A tyrosine on one of the target's helices marked the binding site on the small peptidoglycan-associated lipoprotein from Halobacillus. A 90-residue minibinder was varied against this site. All structures and all verdicts on binding came from prediction, and none was measured.

Target sequence: MKKTYFWYVLVLLFILTGCTSGQQSLPLPERDGDFHFQAFVEEVPKEGEADPEYERMYDLVAKMQANEAIDLTQVDVQVKKEAPIQAHGEEIVRFPTYLVLDREGIVLKTTKLDEIEEFIDHAGTKD

Starting binder sequence: LSKYLKFKSAEEVVEKFKNGIVVPVNGSHPDVPVREMEQVTPDRYVLPFIDDEGDLIKLIFRREGDYLRLKEIRIEYPDGSKMVVLVEPQ

Predicted structure:
Amino acid sequence: MKKTYFWYVLVLLFILTGCTSGQQSLPLPERDGDFHFQAFVEEVPKEGEADPEYERMYDLVAKMQANEAIDLTQVDVQVKKEAPIQAHGEEIVRFPTYLVLDREGIVLKTTKLDEIEEFIDHAGTKD
Amino acid sequence: LSKYLKFKSAEEVVEKFKNGIVVPVNGSHPDVPVREMEQVTPDRYVLPFIDDEGDLIKLIFRREGDYLRLKEIRIEYPDGSKMVVLVEPQ
């Protein structure tokens, strides 16, 4: 009897962890001055297919990585079937959505790559 | 699909390749079987394989003259969910 309780508890734990297996949200950066970039999209272009928005996103990520005021330490693109999605205490309600994250949380949440470019261009001008 | 790339997980693939790699178009590389790549456009090459967990991995390369530069690591998990890791320019 007592050993069977232990196995039931283990099964319940596996069920709970199974429900959270879709939790691939990035942790926040661990250091001040570090940034993460995360995109939420419904799809990515097929290999070899041209997509101007996707190409521009990639070019802006490269621009971020080249900016000495932005220490970009993680970049990913999450392909999601449906909204809403919970990420970093925010609700993502439409695609595409782009996040810039620092140690304290979301620095920028936008659906527009123009705002990502503006962020990059103004980084390091606060001094 | 490549028989010669042996990885335990998508995490191991990402750790290996996230900092980038450049390989010769008409040569060999110790870590990348260049001959197994599929050319999908004049400037895009794809190396597909499956890791030990059943994830479908695609390494996406761009041709830059005589070399191929890794641009993306694409991961399709067995449940059909997908992630793309963008590789830093070298």

That tyrosine, Y58, shared the site's helical face with Y54, V61, A62, Q65 and A66. A strand (Q74 to V79) and a loop (V44 to G48) made up most of the rest. In the starting design, the binder's sixth strand paired with the target strand, its fifth strand met both tyrosines, and its C-terminal tail lay by the helix.

## Variant 1: V40A and E72D

The double mutant V40A and E72D scored far below the starting design and was dropped. In the binder's second strand, V40 had rested against target E47, while E72 in the fifth had hydrogen-bonded to target Y54. The variant could not be placed reliably. Both shorter side chains may have fallen short of their partners, but their effects could not be separated.

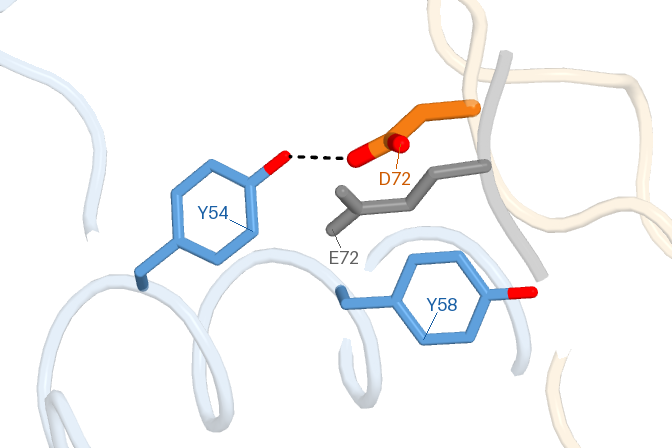
E72D beside target Y54 and Y58, with the old side chain in gray, the new one in orange and target residues in blue. These views use one predicted model apiece and draw its polar contacts as dashes; the description keeps to bonds found in a majority of the models.

## Variant 2: K71V and E72F

The calculation strongly disfavored K71V with E72F, and the starting design stood. These fifth-strand neighbors had contacted target Y58 and Y54, respectively. Phenylalanine cannot reproduce glutamate's hydrogen bond to Y54, one possible reason that no dependable binding arrangement emerged for the pair.

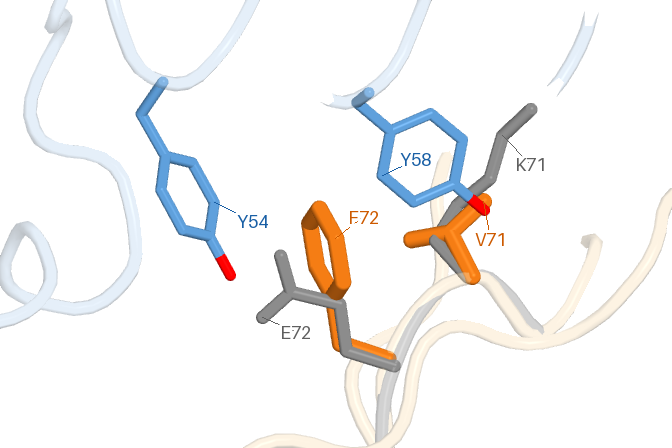
E72F and K71V laid onto the earlier design's pose, with target Y54 and Y58.

## Variant 3: V84L

V84L was predicted to destabilize the complex and was not kept. This sixth-strand valine had touched target V44 while its backbone paired with target V77. The variant's placement was uncertain, but the longer leucine may have crowded the strand pairing.

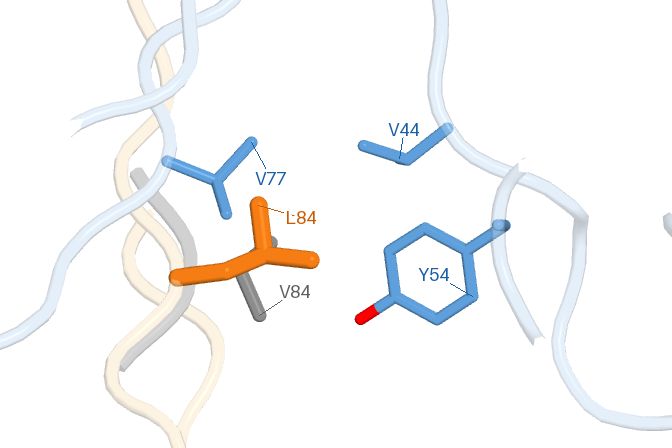
V84L with target V44, Y54 and V77.

## Variant 4: K71V

On its own, K71V scored about level with the starting design, which was retained. Valine still lay against target Y58, although the binder backbone's hydrogen bond to that tyrosine was lost. The lysine thus appeared dispensable, pointing to E72F as the likelier liability in variant 2.

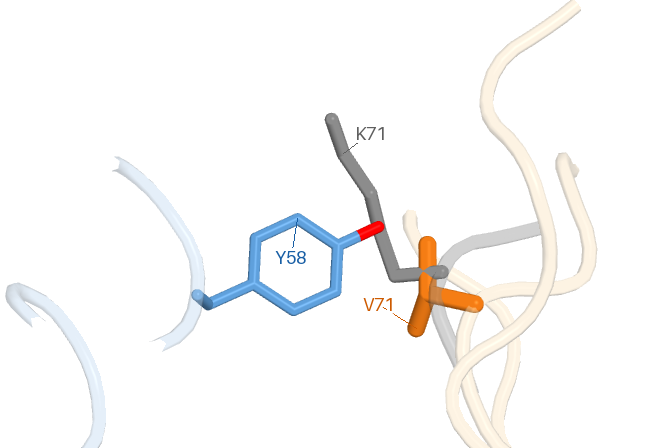
K71V next to target Y58.

## Variant 5: R44I and M83R

Predicted binding was stronger with R44I and M83R, and this became the best design so far. In the third strand, I44 settled against target G48, which the arginine had only grazed. In the sixth, R83 kept methionine's contact with target D76 and added a salt bridge to it. Binder D79 also gained a salt bridge to target K81. Better charge pairing plausibly helped, though neither mutation was tested alone.

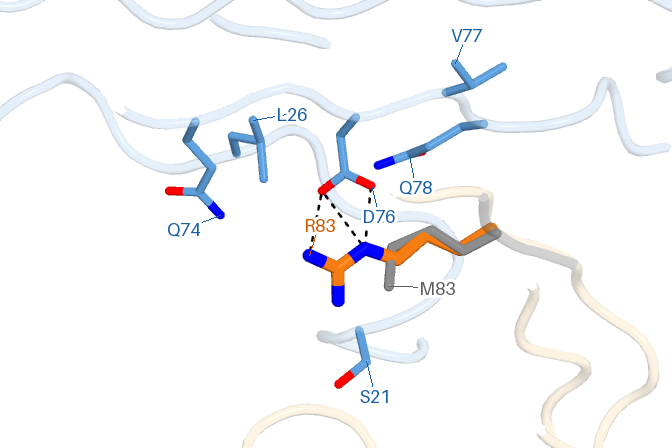
M83R with target D76 and nearby Q74, V77 and Q78.

## Variant 6: E72Y and E88W

Combining E72Y and E88W had a large negative predicted effect, and both were discarded. E88, in the binder's tail, had only brushed target Q65, whereas E72 had hydrogen-bonded to target Y54. No trustworthy model of the complex resulted. All three replacements of E72 had now accompanied steep losses, suggesting that glutamate suited Y54, although each came with a second mutation.

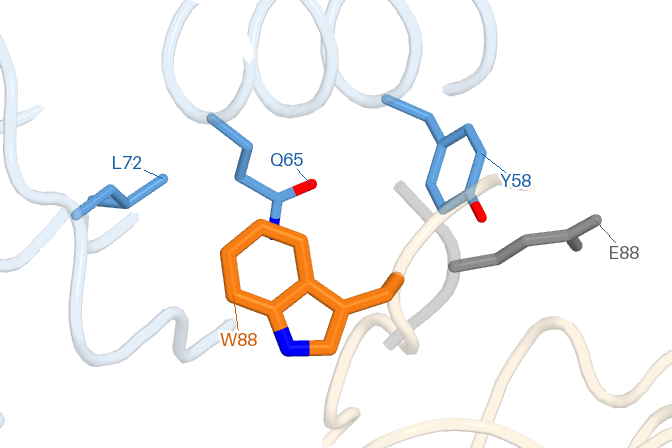
E88W with target Y58, Q65 and L72.

## Variant 7: R74M

R74M scored far below the best design so far and was rejected. The fifth-strand arginine had leaned on target V44 and hydrogen-bonded to the backbone of target P45. Methionine offers a long nonpolar chain but no hydrogen-bond donor, so it may have left this loop unanchored. The binder's position was no longer well defined.

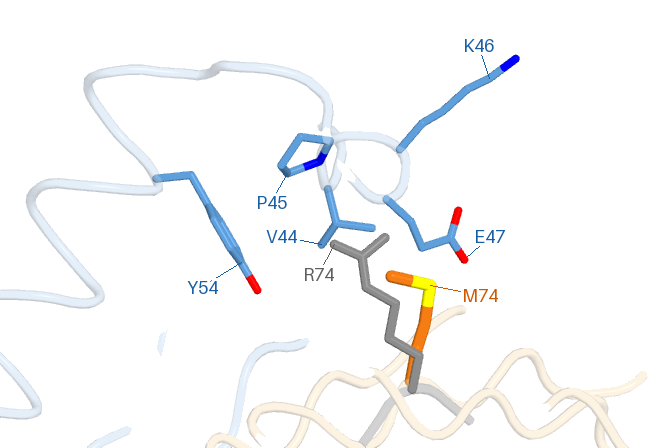
R74M beside target V44 to E47 and Y54.

## Variant 8: I44Q and R74D

Predicted binding was essentially unchanged by I44Q with R74D, and neither was adopted. The binder's I44 had touched target G48, and its R74 had engaged target V44 and P45, but neither replacement held a consistent contact. The binder sat differently on the target, so the result did not show that the original arrangement tolerated aspartate.

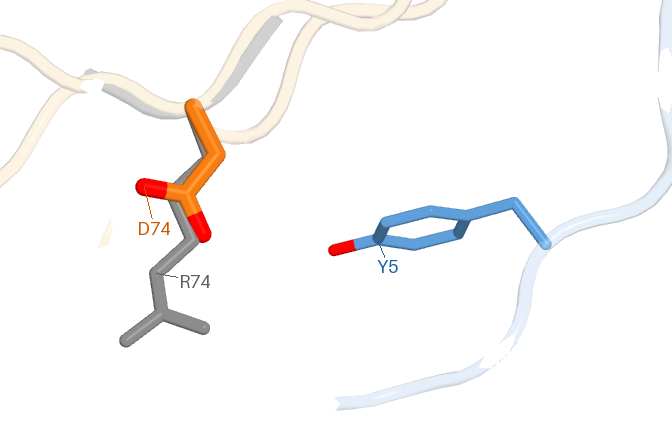
R74D near target Y5, with the old binder laid onto the new pose.

## Variant 9: P89I

P89I was favored by the calculation and joined R44I and M83R in the best design so far. The tail proline had made only glancing contact with target A62 and Q65. Isoleucine nestled against target Y58, V61 and A62, and its backbone hydrogen-bonded to Q65. A branched nonpolar side chain and a less constrained backbone probably fitted this helix face better.

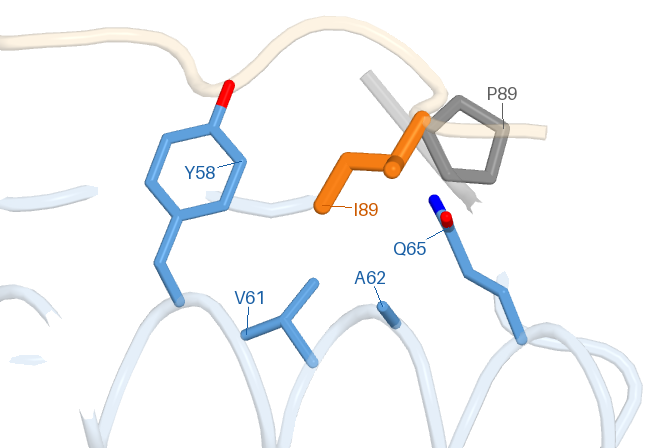
P89I with target Y58, V61, A62 and Q65.

## Variant 10: R83E

With R83E, predicted binding was much weaker, so the arginine stayed. Glutamate still touched target D76, but the salt bridge gave way to two adjacent negative charges. The binder shifted, gaining a contact between its I44 and target E47 but losing backbone hydrogen bonds from its L86 to target V75 and its D79 to target K81. Repulsion likely loosened the paired strands.

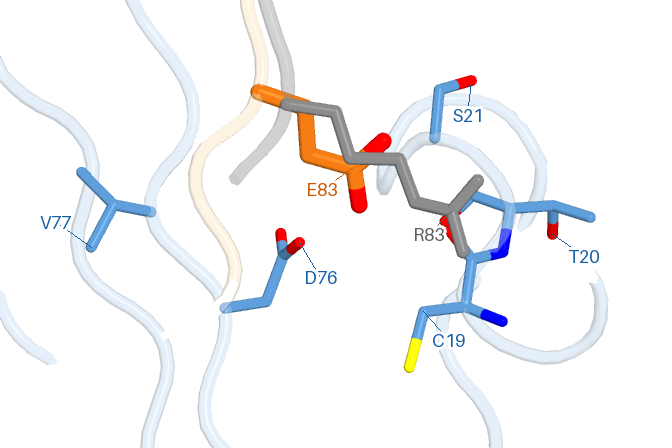
R83E near target D76, V77 and C19 to S21, with the old binder laid onto the new pose.

## Variant 11: R74E

R74E was predicted to destabilize the complex greatly and was set aside. Glutamate cannot donate the hydrogen bond that arginine had made to the backbone of target P45, and nearby target E47 might repel it. Unlike the aspartate-bearing variant 8, this one found no credible alternative placement.

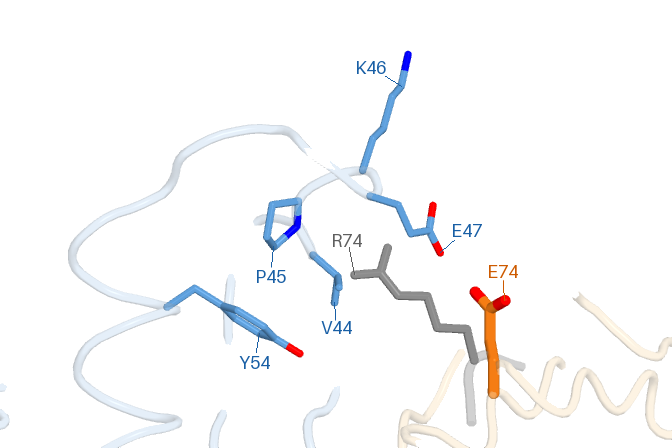
R74E with target V44, P45, K46, E47 and Y54.

## Variant 12: R74Q and R83N

Together, R74Q and R83N scored far below the best design so far, which kept both arginines. They had bonded to the target's P45 backbone and D76 side chain, respectively. The shorter, neutral amides presumably lacked the reach or charge to substitute, but the model was too uncertain to show which mattered more.

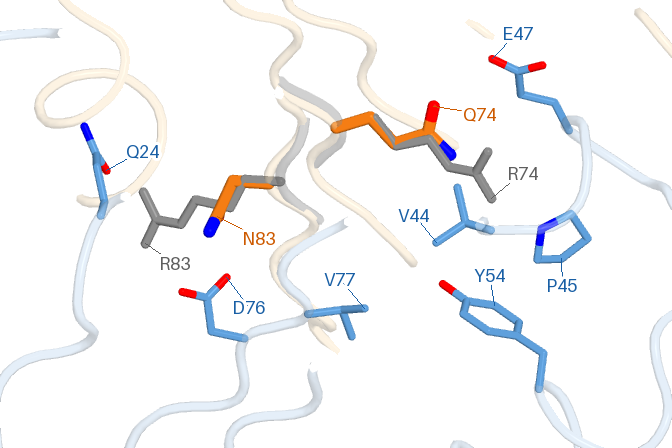
R83N and R74Q laid onto the earlier design's pose, with target residues including V44, P45 and D76.

## Variant 13: K82S and V85Y

The predicted effect of K82S with V85Y was negative, and these sixth-strand mutations were not carried forward. Serine preserved the backbone pairing and contact with target V79. Tyrosine reached target Q74, where valine had only skimmed target V75 and D76, and binder E72 gained contact with target Y58. These contacts did not explain the decline.

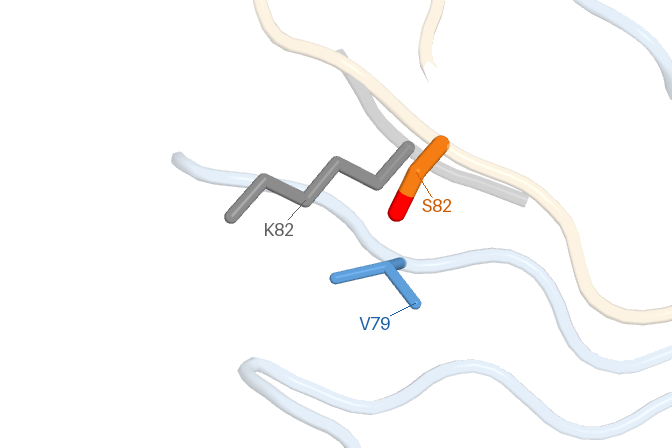
K82S beside target V79.

## Variant 14: D79I

D79I made little difference to predicted binding and was not taken up. The loop aspartate had formed a salt bridge with target K81 and hydrogen bonds with K81 and target G22. Isoleucine made no lasting contact, while binder E72 again touched target Y58. The lost polar interactions apparently contributed little on balance, perhaps because water competed for them.

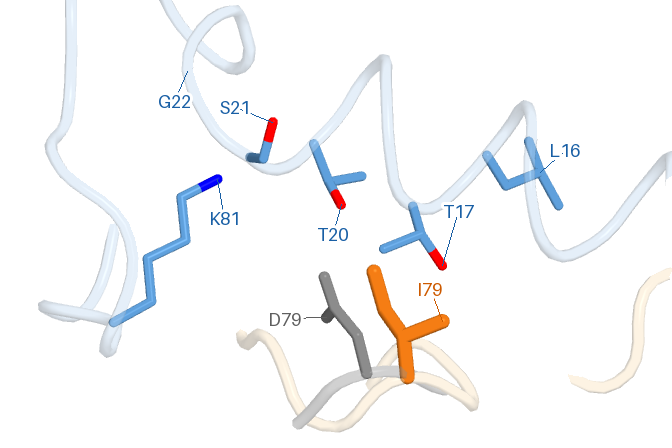
D79I with target residues including S21, G22 and K81.

## Variant 15: E88P

E88P was predicted to stabilize the complex and entered the best design so far. Where glutamate had hardly reached target Q65, proline lay against target Y58, V61 and A62. Binder I89 gave up Y58 and gained target A66, and binder D79 lost its backbone hydrogen bond to target K81. Proline may have stiffened the tail while extending its nonpolar coverage of the helix.

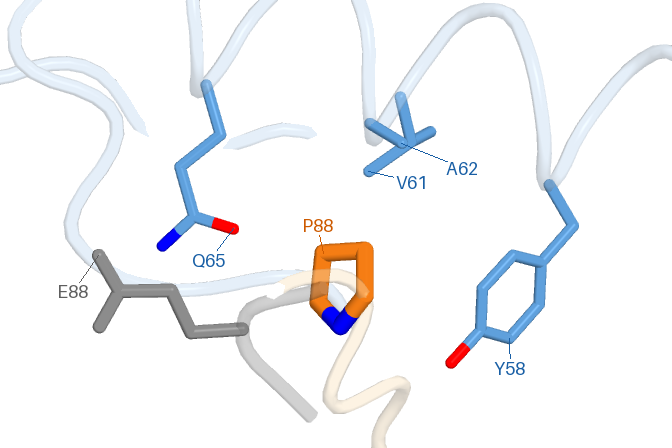
E88P with target Y58, V61, A62 and Q65, the old binder laid onto the new pose.

## Variant 16: I60V and I89K

The calculation was roughly indifferent to I60V with I89K, and neither was retained. Valine in the fourth strand maintained isoleucine's contact with target E47. K89 only grazed target Y58 and A62, and Y58 lost its contact with binder P88 and its hydrogen bond to the binder's K71 backbone. New contacts from binder I44 and R74 to target E47, and a restored hydrogen bond from binder D79 to target K81, may have compensated.

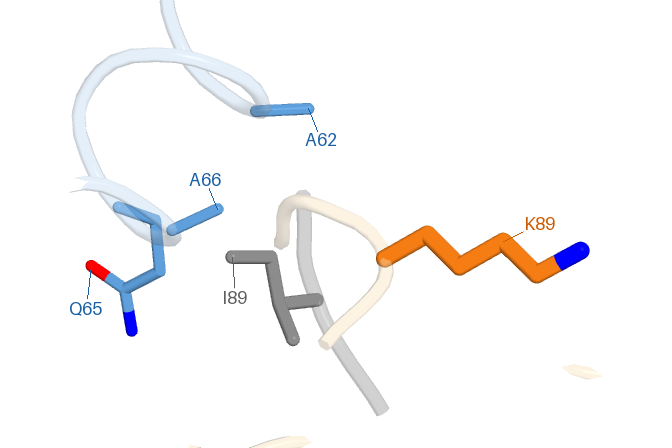
I89K with target A62, Q65 and A66.

## The resulting design

Variant 15 was the best overall. It carried R44I, M83R, E88P and P89I, scored far above the starting design, and had a confidently predicted interface.

Final binder sequence: LSKYLKFKSAEEVVEKFKNGIVVPVNGSHPDVPVREMEQVTPDIYVLPFIDDEGDLIKLIFRREGDYLRLKEIRIEYPDGSKRVVLVPIQ

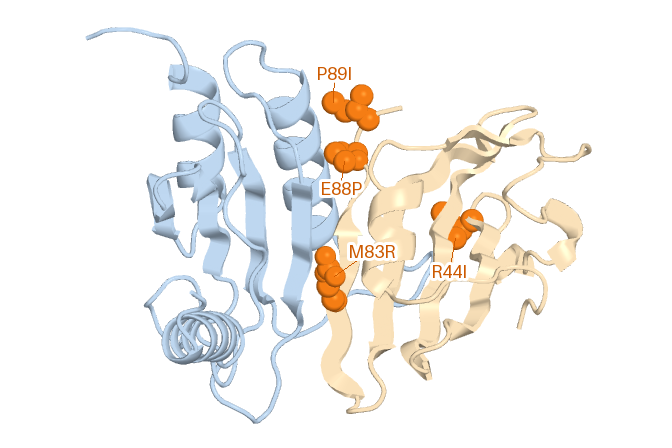
The final complex, with the target in pale blue, the binder in pale orange and side chains that differ from the start as orange spheres.

The predictions favored a binder that paired its backbone at positions 82, 84 and 86 with target V79, V77 and V75, with a compact valine at 84 and a positive side chain at 83 facing target D76. On the helical face, they favored glutamate at 72 against target Y54 and a nonpolar tail, with proline at 88 covering target Y58, V61 and A62. Isoleucine was preferred to proline at 89, although lysine was tolerated alongside P88 and V60.

At the target loop, the favored arrangement used arginine at 74 to reach the P45 backbone. Binder V40, T41, I44, V46 and I60 surrounded target E47 and G48, and binder K58, which was never varied, formed a salt bridge with E47. The changes to avoid, by these predictions, were a negative charge at 83, a longer side chain at 84, loss of arginine at 74 in this arrangement and, less certainly, replacement of E72.